A glutamate at the end of a strand, just ahead of an alanine-proline-aspartate loop, was the landmark of this site on a cupin from the Terrabacteria group. Several heavy-chain side chains of the starting antibody Fv converged on it, while the light chain met arginines near the target's N-terminus.

Target sequence: MIARLALERSPERSLRDAGLNPQRWSAGPHAVFAPHSHAHNKRLFVLRGRIRFNDEWLEAPDGIRIPAGFEHSAVAGDHGVECIEAFEERR

Starting design: VH: EVQLVESGGGLVQPGGSLRLSCAASGFTFSDSRMTWVRQAPGKGLEWIGYINGYSGRTYYASWAKSRSTISRDTSKNTVYLQMGSLRAEDMAVYYCARSESLGGRGIDAWGQGTTVTVSS VL: AIRMTQSPSSFSASTGDRVTITCQASESIDDDLSWYQQKPGKAPKLLIYYATTLESGVPSRFSGSGSGTDFTLTISSLQPEDFATYYCAQNFYGGTVDLVFGGGTKVEIK

The two are predicted to dock like this:
């Protein structure tokens, strides 16, 4: 299940402090992300706009954790979205 | 045309409270983040807090959190600021402001402000 | 919270001068910086966002530069309407919930 993360005052710094390698990306209005999954857990924070993951809308400054192997799709909101994310290392 | 009109300023006593309104028009309220900023006479700009238009979630500066409440009425496209325990340093012009797309480009529209005077 | 330090706090200039205002963040904010102009008795106006991008309708004599901790606003040829106070701010970009303004720089007529 996708889990909500605590509010972060600086998502990039929080991810780097956890030893992760954050990457920013953006998408235009209504951009569609086809169903997929990842081999590693992922942390993601919305920096601007809105995005729906499966049936759950996120808006800045929301954060989530997507478990490894969990299938998800997404759709960007009416004004696009900007996110920052990092994969957790498996151990 | 984007318009933000603040009201509710005036003279208040120390220890009293204020309730300001900001009427918004000319944009999609639910896509916007609405921010309150104040400016004491001869001083700089100071952020108070914001509210996301659709969700109604609020965020406050640390100094403001204990005595401030930001709310909105989506049916009237209006944002409110309530602040209690007023002191002389709360004397300021209070601005309502908007950030399109929930803050992506900073504050891109400002009202003309409403003045709050705290009697000495 | 991040501190934003502007310099100078004020200075005098003449029409036609090239004006440079600096802003320093207490820690890296990448390009998460905006510049605002405020004339006496008026509300602030957004000039530049993402450190270098001009807001629509802003004259091209205004430019922004920098990233990380050190940022500069430049007015290439000062006009009479540019005598104002200028503020930098770390904005909502980057998921930060705090908005932090610099102390301001007042540009006065010489």
């Amino acid at each position: 299940m996708i889990a909500r993360l605590a509010l972060e005052r600086s998502p990039e710094r929080s991810l780097r402090d956890a030893g992760l390698n954050p990457q920013r990306w953006s998408a235009g209005p209504h951009a569609v992300f086809a169903p997929h999954s990842h081999a590693h857990n992922k942390r993601l924070f919305v920096l601007r706009g809105r995005i729906r993951f499966n049936d759950e809308w996120l808006e800045a400054p929301d954060g989530i954790r997507i478990p490894a192997g969990f299938e998800h799709s997404a759709v960007a909101g009416d004004h696009g979205v900007e996110c920052i994310e990092a994969f957790e290392e498996r151990r | 045309e984007v318009q933000l009109v603040e009201s509710g300023g005036g003279l208040v006593q120390p220890g009293g409270s204020l309730r300001l309104s900001c009427a918004a028009s000319g944009f999609t309220f639910s896509d916007s983040r609405m921010t309150w900023v104040r400016q004491a006479p001869g001083k700089g700009l100071e952020w108070i807090g914001y509210i996301n238009g659709y969700s109604g979630r609020t965020y406050y500066a640390s100094w403001a959190k204990s005595r401030s409440t930001i709310s909105r009425d989506t049916s009237k496209n209006t944002v409110y600021l309530q602040m209690g325990s007023l002191r002389a340093e709360d004397m300021a012009v209070y601005y309502c402001a908007r950030s399109e797309s929930l803050g992506g480009r900073g504050i891109d529209a400002w009202g003309q402000g409403t003045t709050v005077t705290v009697s000495s | 919270a991040i501190r934003m330090t502007q310099s100078p706090s004020s200075f005098s200039a003449s029409t036609g001068d090239r004006v440079t205002i600096t802003c320093q963040a207490s820690e890296s904010i990448d390009d998460d910086l905006s510049w605002y102009q405020q004339k006496p008795g008026k509300a602030p106006k957004l000039l530049i966002y993402y450190a270098t991008t001009l807001e629509s309708g802003v004259p091209s004599r205004f430019s922004g530069s920098g990233s990380g901790t050190d940022f500069t606003l430049t007015i290439s040829s000062l006009q009479p309407e540019d005598f104002a106070t200028y503020y930098c701010a770390q904005n909502f970009y980057g998921g930060t919930v705090d908005l932090v303004f610099g102390g301001g720089t007042k540009v006065e007529i010489k």

That glutamate was target E59. Antibody residues are marked heavy or light, and numbering runs sequentially along each chain rather than following an antibody scheme. All structures and outcomes here came from computational prediction, and none was measured. Each round began from the baseline, the best design up to that point.

## Round 1: heavy 102 and light 94

Heavy L102F + light G94Y was predicted to be beneficial, and the pair entered the baseline. In CDR-H3, the leucine had rested against target E59, whereas the phenylalanine lay against target H79. In CDR-L3, a glycine that only grazed the target became a tyrosine leaning on target R24. Aromatic rings suit the flat faces of histidine and arginine, so either substitution could have contributed.

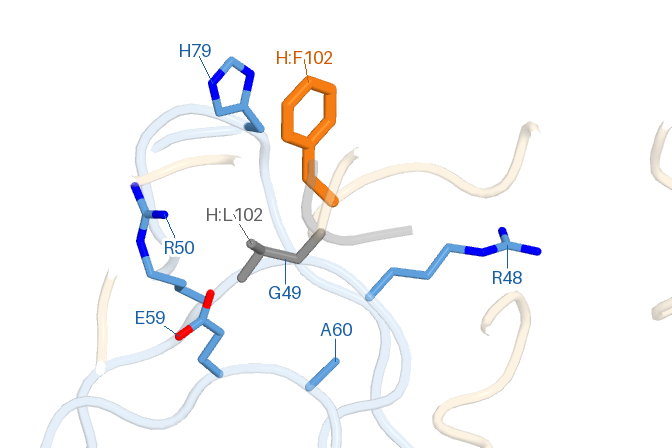
Heavy L102F, with the old side chain in gray, the new in orange, and target residues including G49, E59 and H79 in blue. The close-ups each come from a single predicted structure, whose polar contacts are dashed; a bond that most other predictions lack is treated as absent in the text.

## Round 2: light 95

Light G95Y ranked lower and was dropped. This CDR-L3 glycine had skimmed target L7, P11, L47 and P61. The tyrosine made a backbone hydrogen bond with target S10 and another hydrogen bond to target R24, but neighbouring light Y94 lost its packing on that arginine. The adjacent rings may have competed for space.

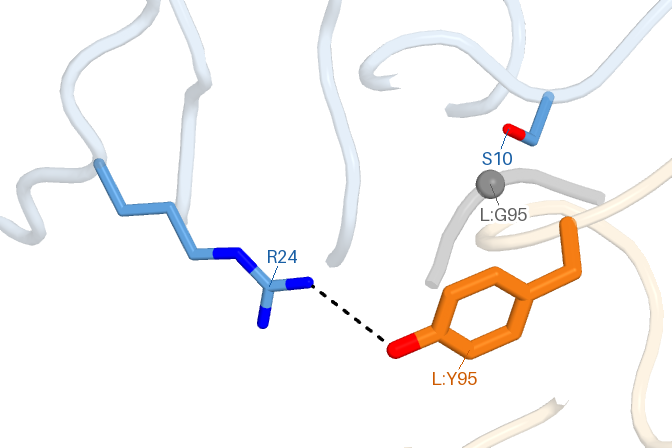
Light G95Y near target S10 and R24, with the old binder laid onto the new pose.

## Round 3: heavy 50 and light 27

Heavy Y50H + light E27W was predicted to be severely damaging, so the baseline stood. Heavy Y50 in CDR-H2 had brushed target P61, and light E27 in CDR-L1 had formed a salt bridge with target R13. The variant could not be placed reliably on the target, and the two effects could not be separated.

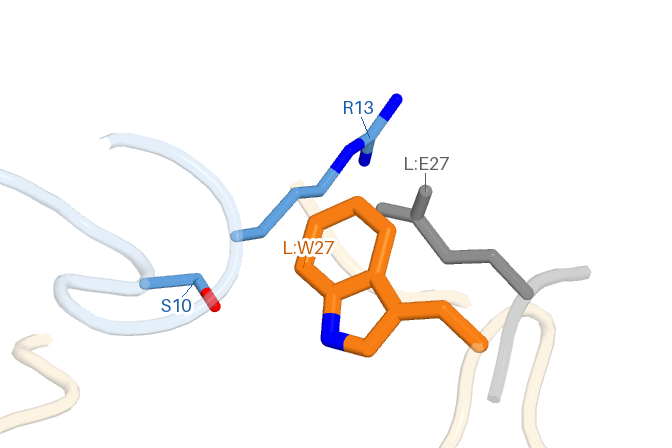
Light E27W beside target S10 and R13.

## Round 4: heavy 55

Heavy S55N gave a much poorer predicted binder and was discarded. The CDR-H2 serine had hydrogen-bonded to target E59 through both its backbone and its side chain. Asparagine made only glancing contact with target E59 and D62. Although both residues are small and polar, the longer amide probably could not fit where the hydroxyl had.

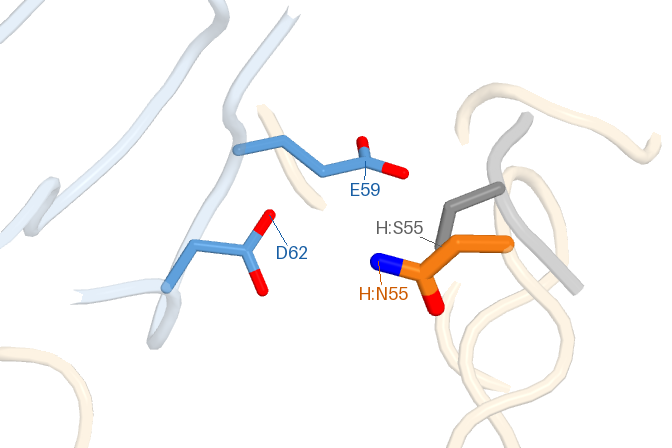
Heavy S55N with target E59 and D62.

## Round 5: heavy 57

Heavy R57F was predicted to be neutral, leaving the baseline unchanged. This CDR-H2 arginine had formed a salt bridge with target D62 while sitting near the like charge of target R4. Phenylalanine gave up the bridge and packed against target R4 instead. Relief from repulsion and the new packing may have roughly offset the loss, although contacts also shifted elsewhere.

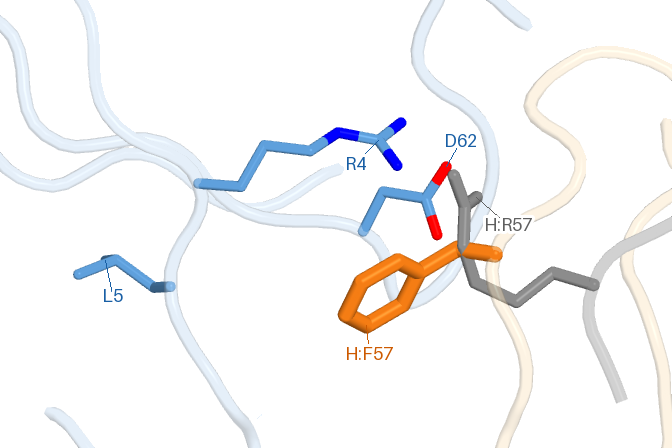
Heavy R57F among target R4, L5 and D62.

## Round 6: light 27 and 28

Light E27Q + light S28D was predicted to impair binding and was not kept. Both original residues had held target R13, the glutamate by packing and a salt bridge, the serine by a backbone hydrogen bond. The glutamine scarcely reached it, and the aspartate found no lasting partner. Moving the negative charge along by one position apparently did not preserve its role.

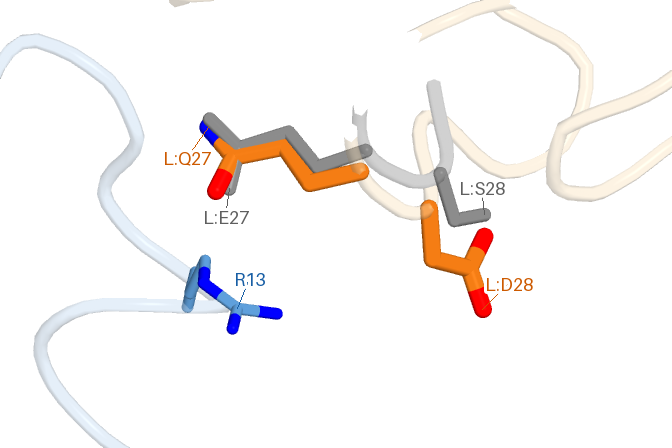
Light E27Q + light S28D next to target R13.

## Round 7: heavy 33

With heavy R33W, the design ranked far lower and was set aside. The CDR-H1 arginine had donated a hydrogen bond to the backbone of target A60. No dependable arrangement of the complex emerged with tryptophan, whose rigid ring plausibly could not reach that backbone as a slender, flexible arginine could.

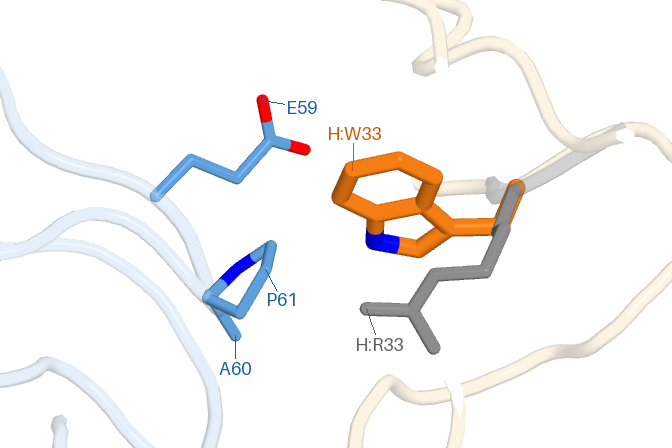
Heavy R33W near target E59, A60 and P61, with the variant laid onto the earlier design's pose.

## Round 8: light 27 and 95

Light E27D + light G95S was predicted to be deleterious, and neither substitution was retained. The aspartate preserved the salt bridge with target R13, while the serine just brushed target S10. Nearby, light Y94 moved from target R24 to S10, and light V97 from target P61 to E8. This rearrangement of CDR-L3 may explain the decline, but the shorter acid could also have mattered.

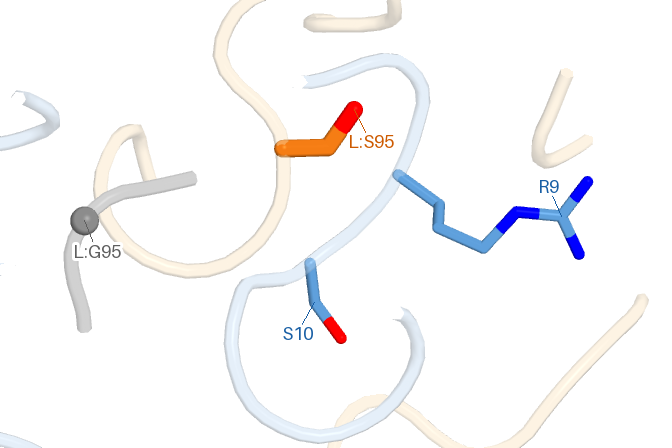
Light G95S by target R9 and S10, with the old binder laid onto the new pose.

## Round 9: heavy 54

Heavy Y54K was predicted to impair binding severely and went no further. The CDR-H2 tyrosine had lain against target R50 and W57, and with lysine the antibody's placement became uncertain. Lysine offers no ring for such packing, and its positive charge may have been repelled by target R50.

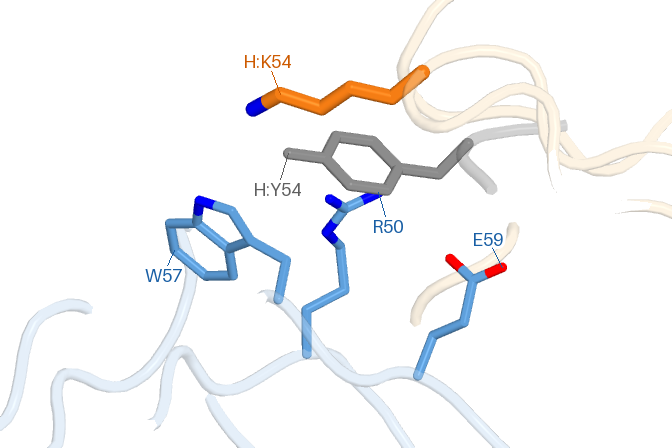
Heavy Y54K with target R50, W57 and E59.

## Round 10: heavy 102

Heavy F102I ranked far lower, so phenylalanine stayed. Isoleucine still touched target H79, but the backbone hydrogen bond between heavy S101 and target G49 disappeared, as did the packing of light Y94 on target R24. A side chain that branches close to the backbone may have distorted CDR-H3. Hydrophobicity alone seemed insufficient here.

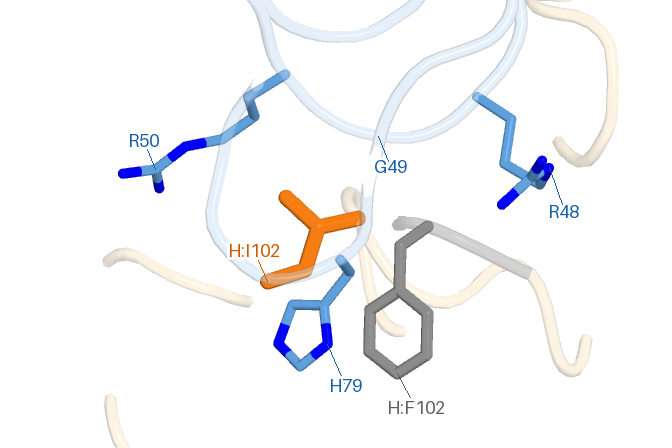
Heavy F102I among target R48, G49, R50 and H79.

## Round 11: heavy 54 and 59

Heavy Y54S + heavy Y59F made a poorer predicted binder, and the baseline held. The serine lost the tyrosine's packing on target R50 and W57, whereas the phenylalanine maintained contact with target P61. Heavy S30 and D31 also lost polar contacts with target R50. The missing ring at heavy 54 looked the likelier cause, though neither substitution was tested alone.

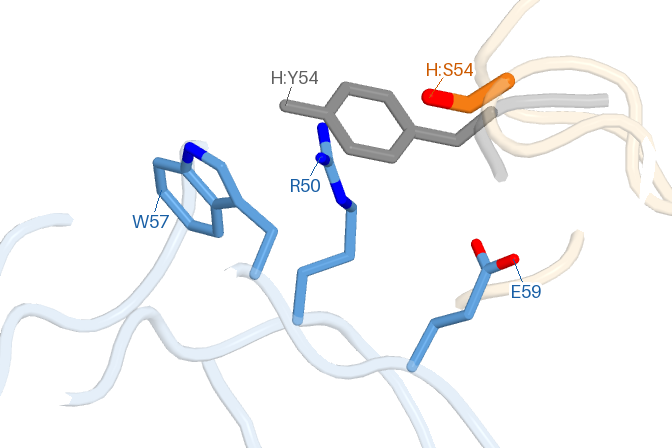
Heavy Y54S beside target R50, W57 and E59.

## Round 12: heavy 57

Heavy R57W was predicted to improve binding and joined the baseline. In place of the arginine's salt bridge with target D62 and its awkward proximity to target R4, tryptophan spread across target R4, L58, D62 and G63. The backbones of heavy G53 and Y54 gained hydrogen bonds to target E59, although some other hydrogen bonds were lost. Since phenylalanine had also removed the charge without a net gain, the broader ring probably made the difference.

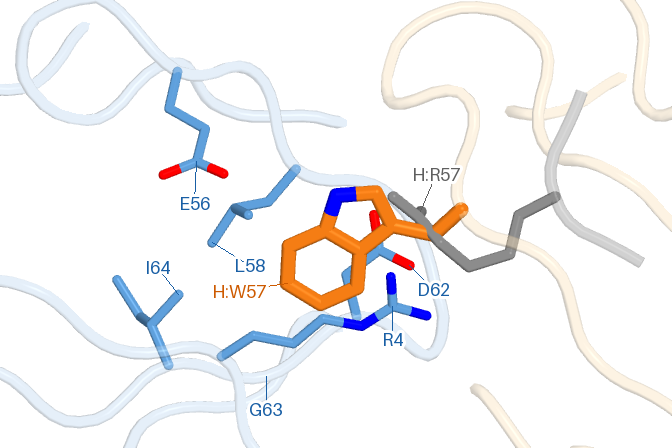
Heavy R57W with target residues including R4, L58, D62 and G63.

## Round 13: heavy 57

Heavy W57S ranked lower than the new baseline, which kept its tryptophan. Serine replaced the broad packing with a hydrogen bond to target D62, while heavy N52 and S55 lost their own bonds to that aspartate. This supported the inference that surface coverage, beyond the removal of charge, was what tryptophan supplied.

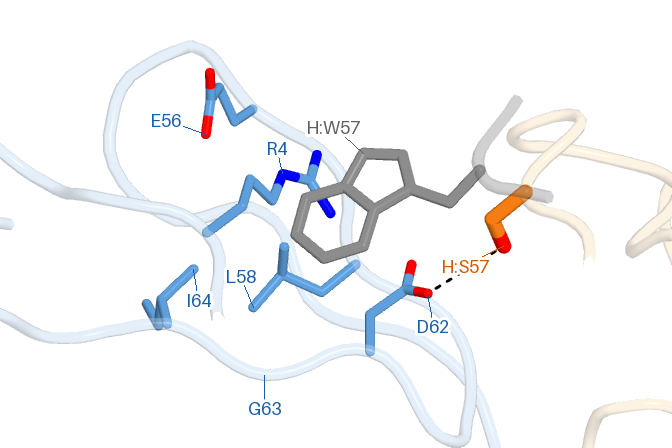
Heavy W57S with target residues including R4, L58, D62 and G63.

## Round 14: heavy 59 and light 96

Heavy Y59V + light T96L was predicted to be strongly deleterious and was rejected. Heavy Y59 had rested on target P61 and hydrogen-bonded to target D62, while light T96 had only skirted target S10 and P11. The variant yielded no trustworthy model of the complex. The tyrosine had more contacts to lose, but the leucine could also have disturbed CDR-L3.

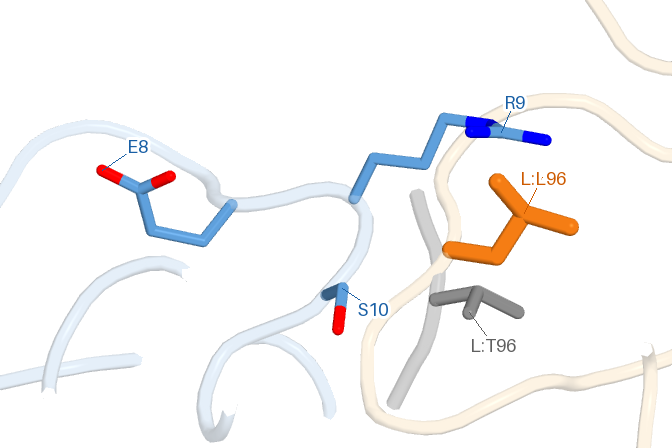
Light T96L near target E8, R9 and S10.

## Round 15: heavy 52

Heavy N52W produced a far poorer predicted binder and was not carried forward. This CDR-H2 asparagine had packed against target E59 and hydrogen-bonded to both target D62 and the backbone of target A60. With tryptophan, no clear binding position was found. A bulky ring probably could not be accommodated within that polar network.

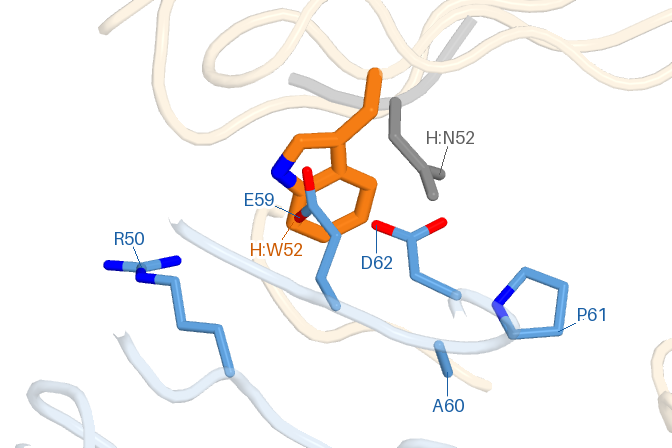
Heavy N52W near target E59, A60 and D62, with the variant laid onto the earlier design's pose.

## Round 16: heavy 52

Heavy N52M was predicted to be highly damaging, so asparagine remained. The complex was again too uncertain for its contacts to be read. Methionine is slimmer and more flexible than tryptophan, yet cannot reproduce the amide's hydrogen bonds to target A60 and D62. Together, the two rounds suggested a need for both compactness and polarity.

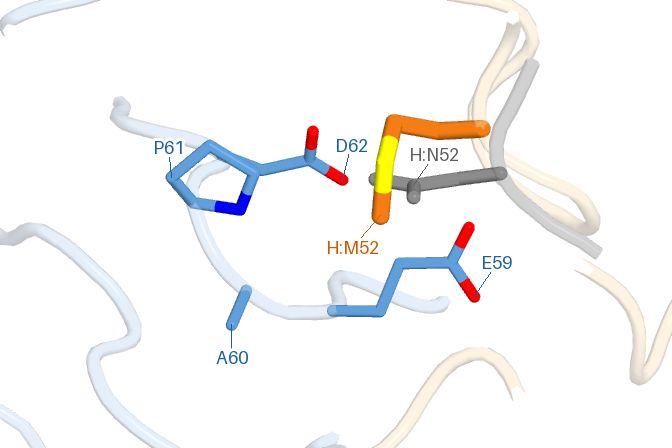
Heavy N52M alongside target E59, A60, P61 and D62.

## Round 17: heavy 31

Heavy D31T was predicted to be advantageous and was adopted into the baseline. The CDR-H1 aspartate had formed a salt bridge with target R50, whereas threonine had no persistent contact with the target. Heavy Y54 gained packing on target E59, but the contacts did not clearly explain why this trade was favourable.

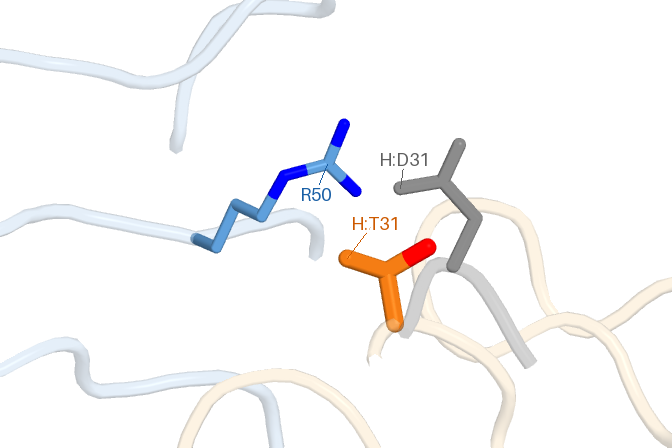
Heavy D31T next to target R50.

## Round 18: heavy 33

Heavy R33Y ranked far lower, and the baseline kept its arginine. That residue had still been bonded to the backbone of target A60, and the tyrosine variant could not be positioned with confidence. Both aromatic replacements thus fared badly, perhaps because this acidic stretch of the target suits a flexible, positively charged donor.

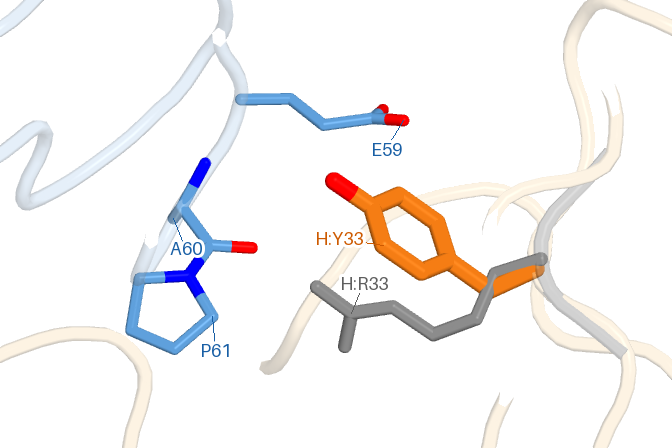
Heavy R33Y near target E59, A60 and P61, with the variant laid onto the earlier design's pose.

## The final design

The best design came from round 17 and ranked far higher than the start. It carried heavy D31T + heavy R57W + heavy L102F + light G94Y, and its interface was predicted with confidence.

Final design: VH: EVQLVESGGGLVQPGGSLRLSCAASGFTFSTSRMTWVRQAPGKGLEWIGYINGYSGWTYYASWAKSRSTISRDTSKNTVYLQMGSLRAEDMAVYYCARSESFGGRGIDAWGQGTTVTVSS VL: AIRMTQSPSSFSASTGDRVTITCQASESIDDDLSWYQQKPGKAPKLLIYYATTLESGVPSRFSGSGSGTDFTLTISSLQPEDFATYYCAQNFYYGTVDLVFGGGTKVEIK

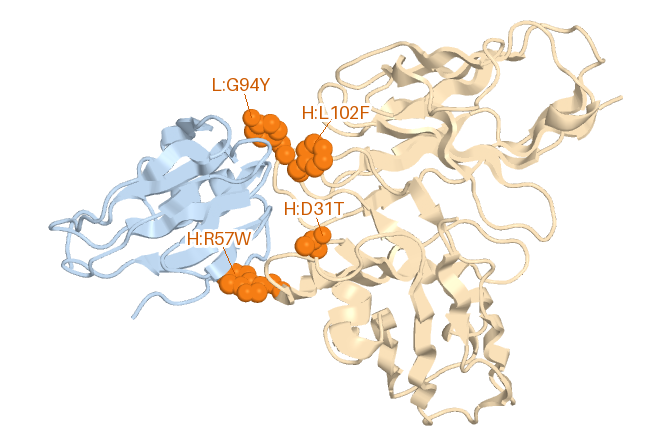
The whole final complex, with the target in pale blue, the binder in pale orange and the side chains that differ from the start as orange spheres.

## What this target wants from a binder

The predictions favoured a precise polar core facing target E59 through D62: arginine at heavy 33, asparagine at heavy 52 and serine at heavy 55, supported by backbone hydrogen bonds from CDR-H2.

Around that core they favoured aromatic rings. Tryptophan at heavy 57 covered the patch by target R4, tyrosine at heavy 54 lay against target R50 and W57, and phenylalanine at heavy 102 met target H79. Heavy Y59 rested on target P61, and light Y94 ended up against target R48 and E82, although these two positions were changed only in paired substitutions.

The predictions argued against enlarging the core side chains or stripping the rings around them. They also favoured keeping glycine at light 95, whose backbone finally bonded to that of target L47, and, less certainly, glutamate at light 27. Salt bridges did not need protecting for their own sake, since the design ranked higher after giving them up at both heavy 57 and heavy 31.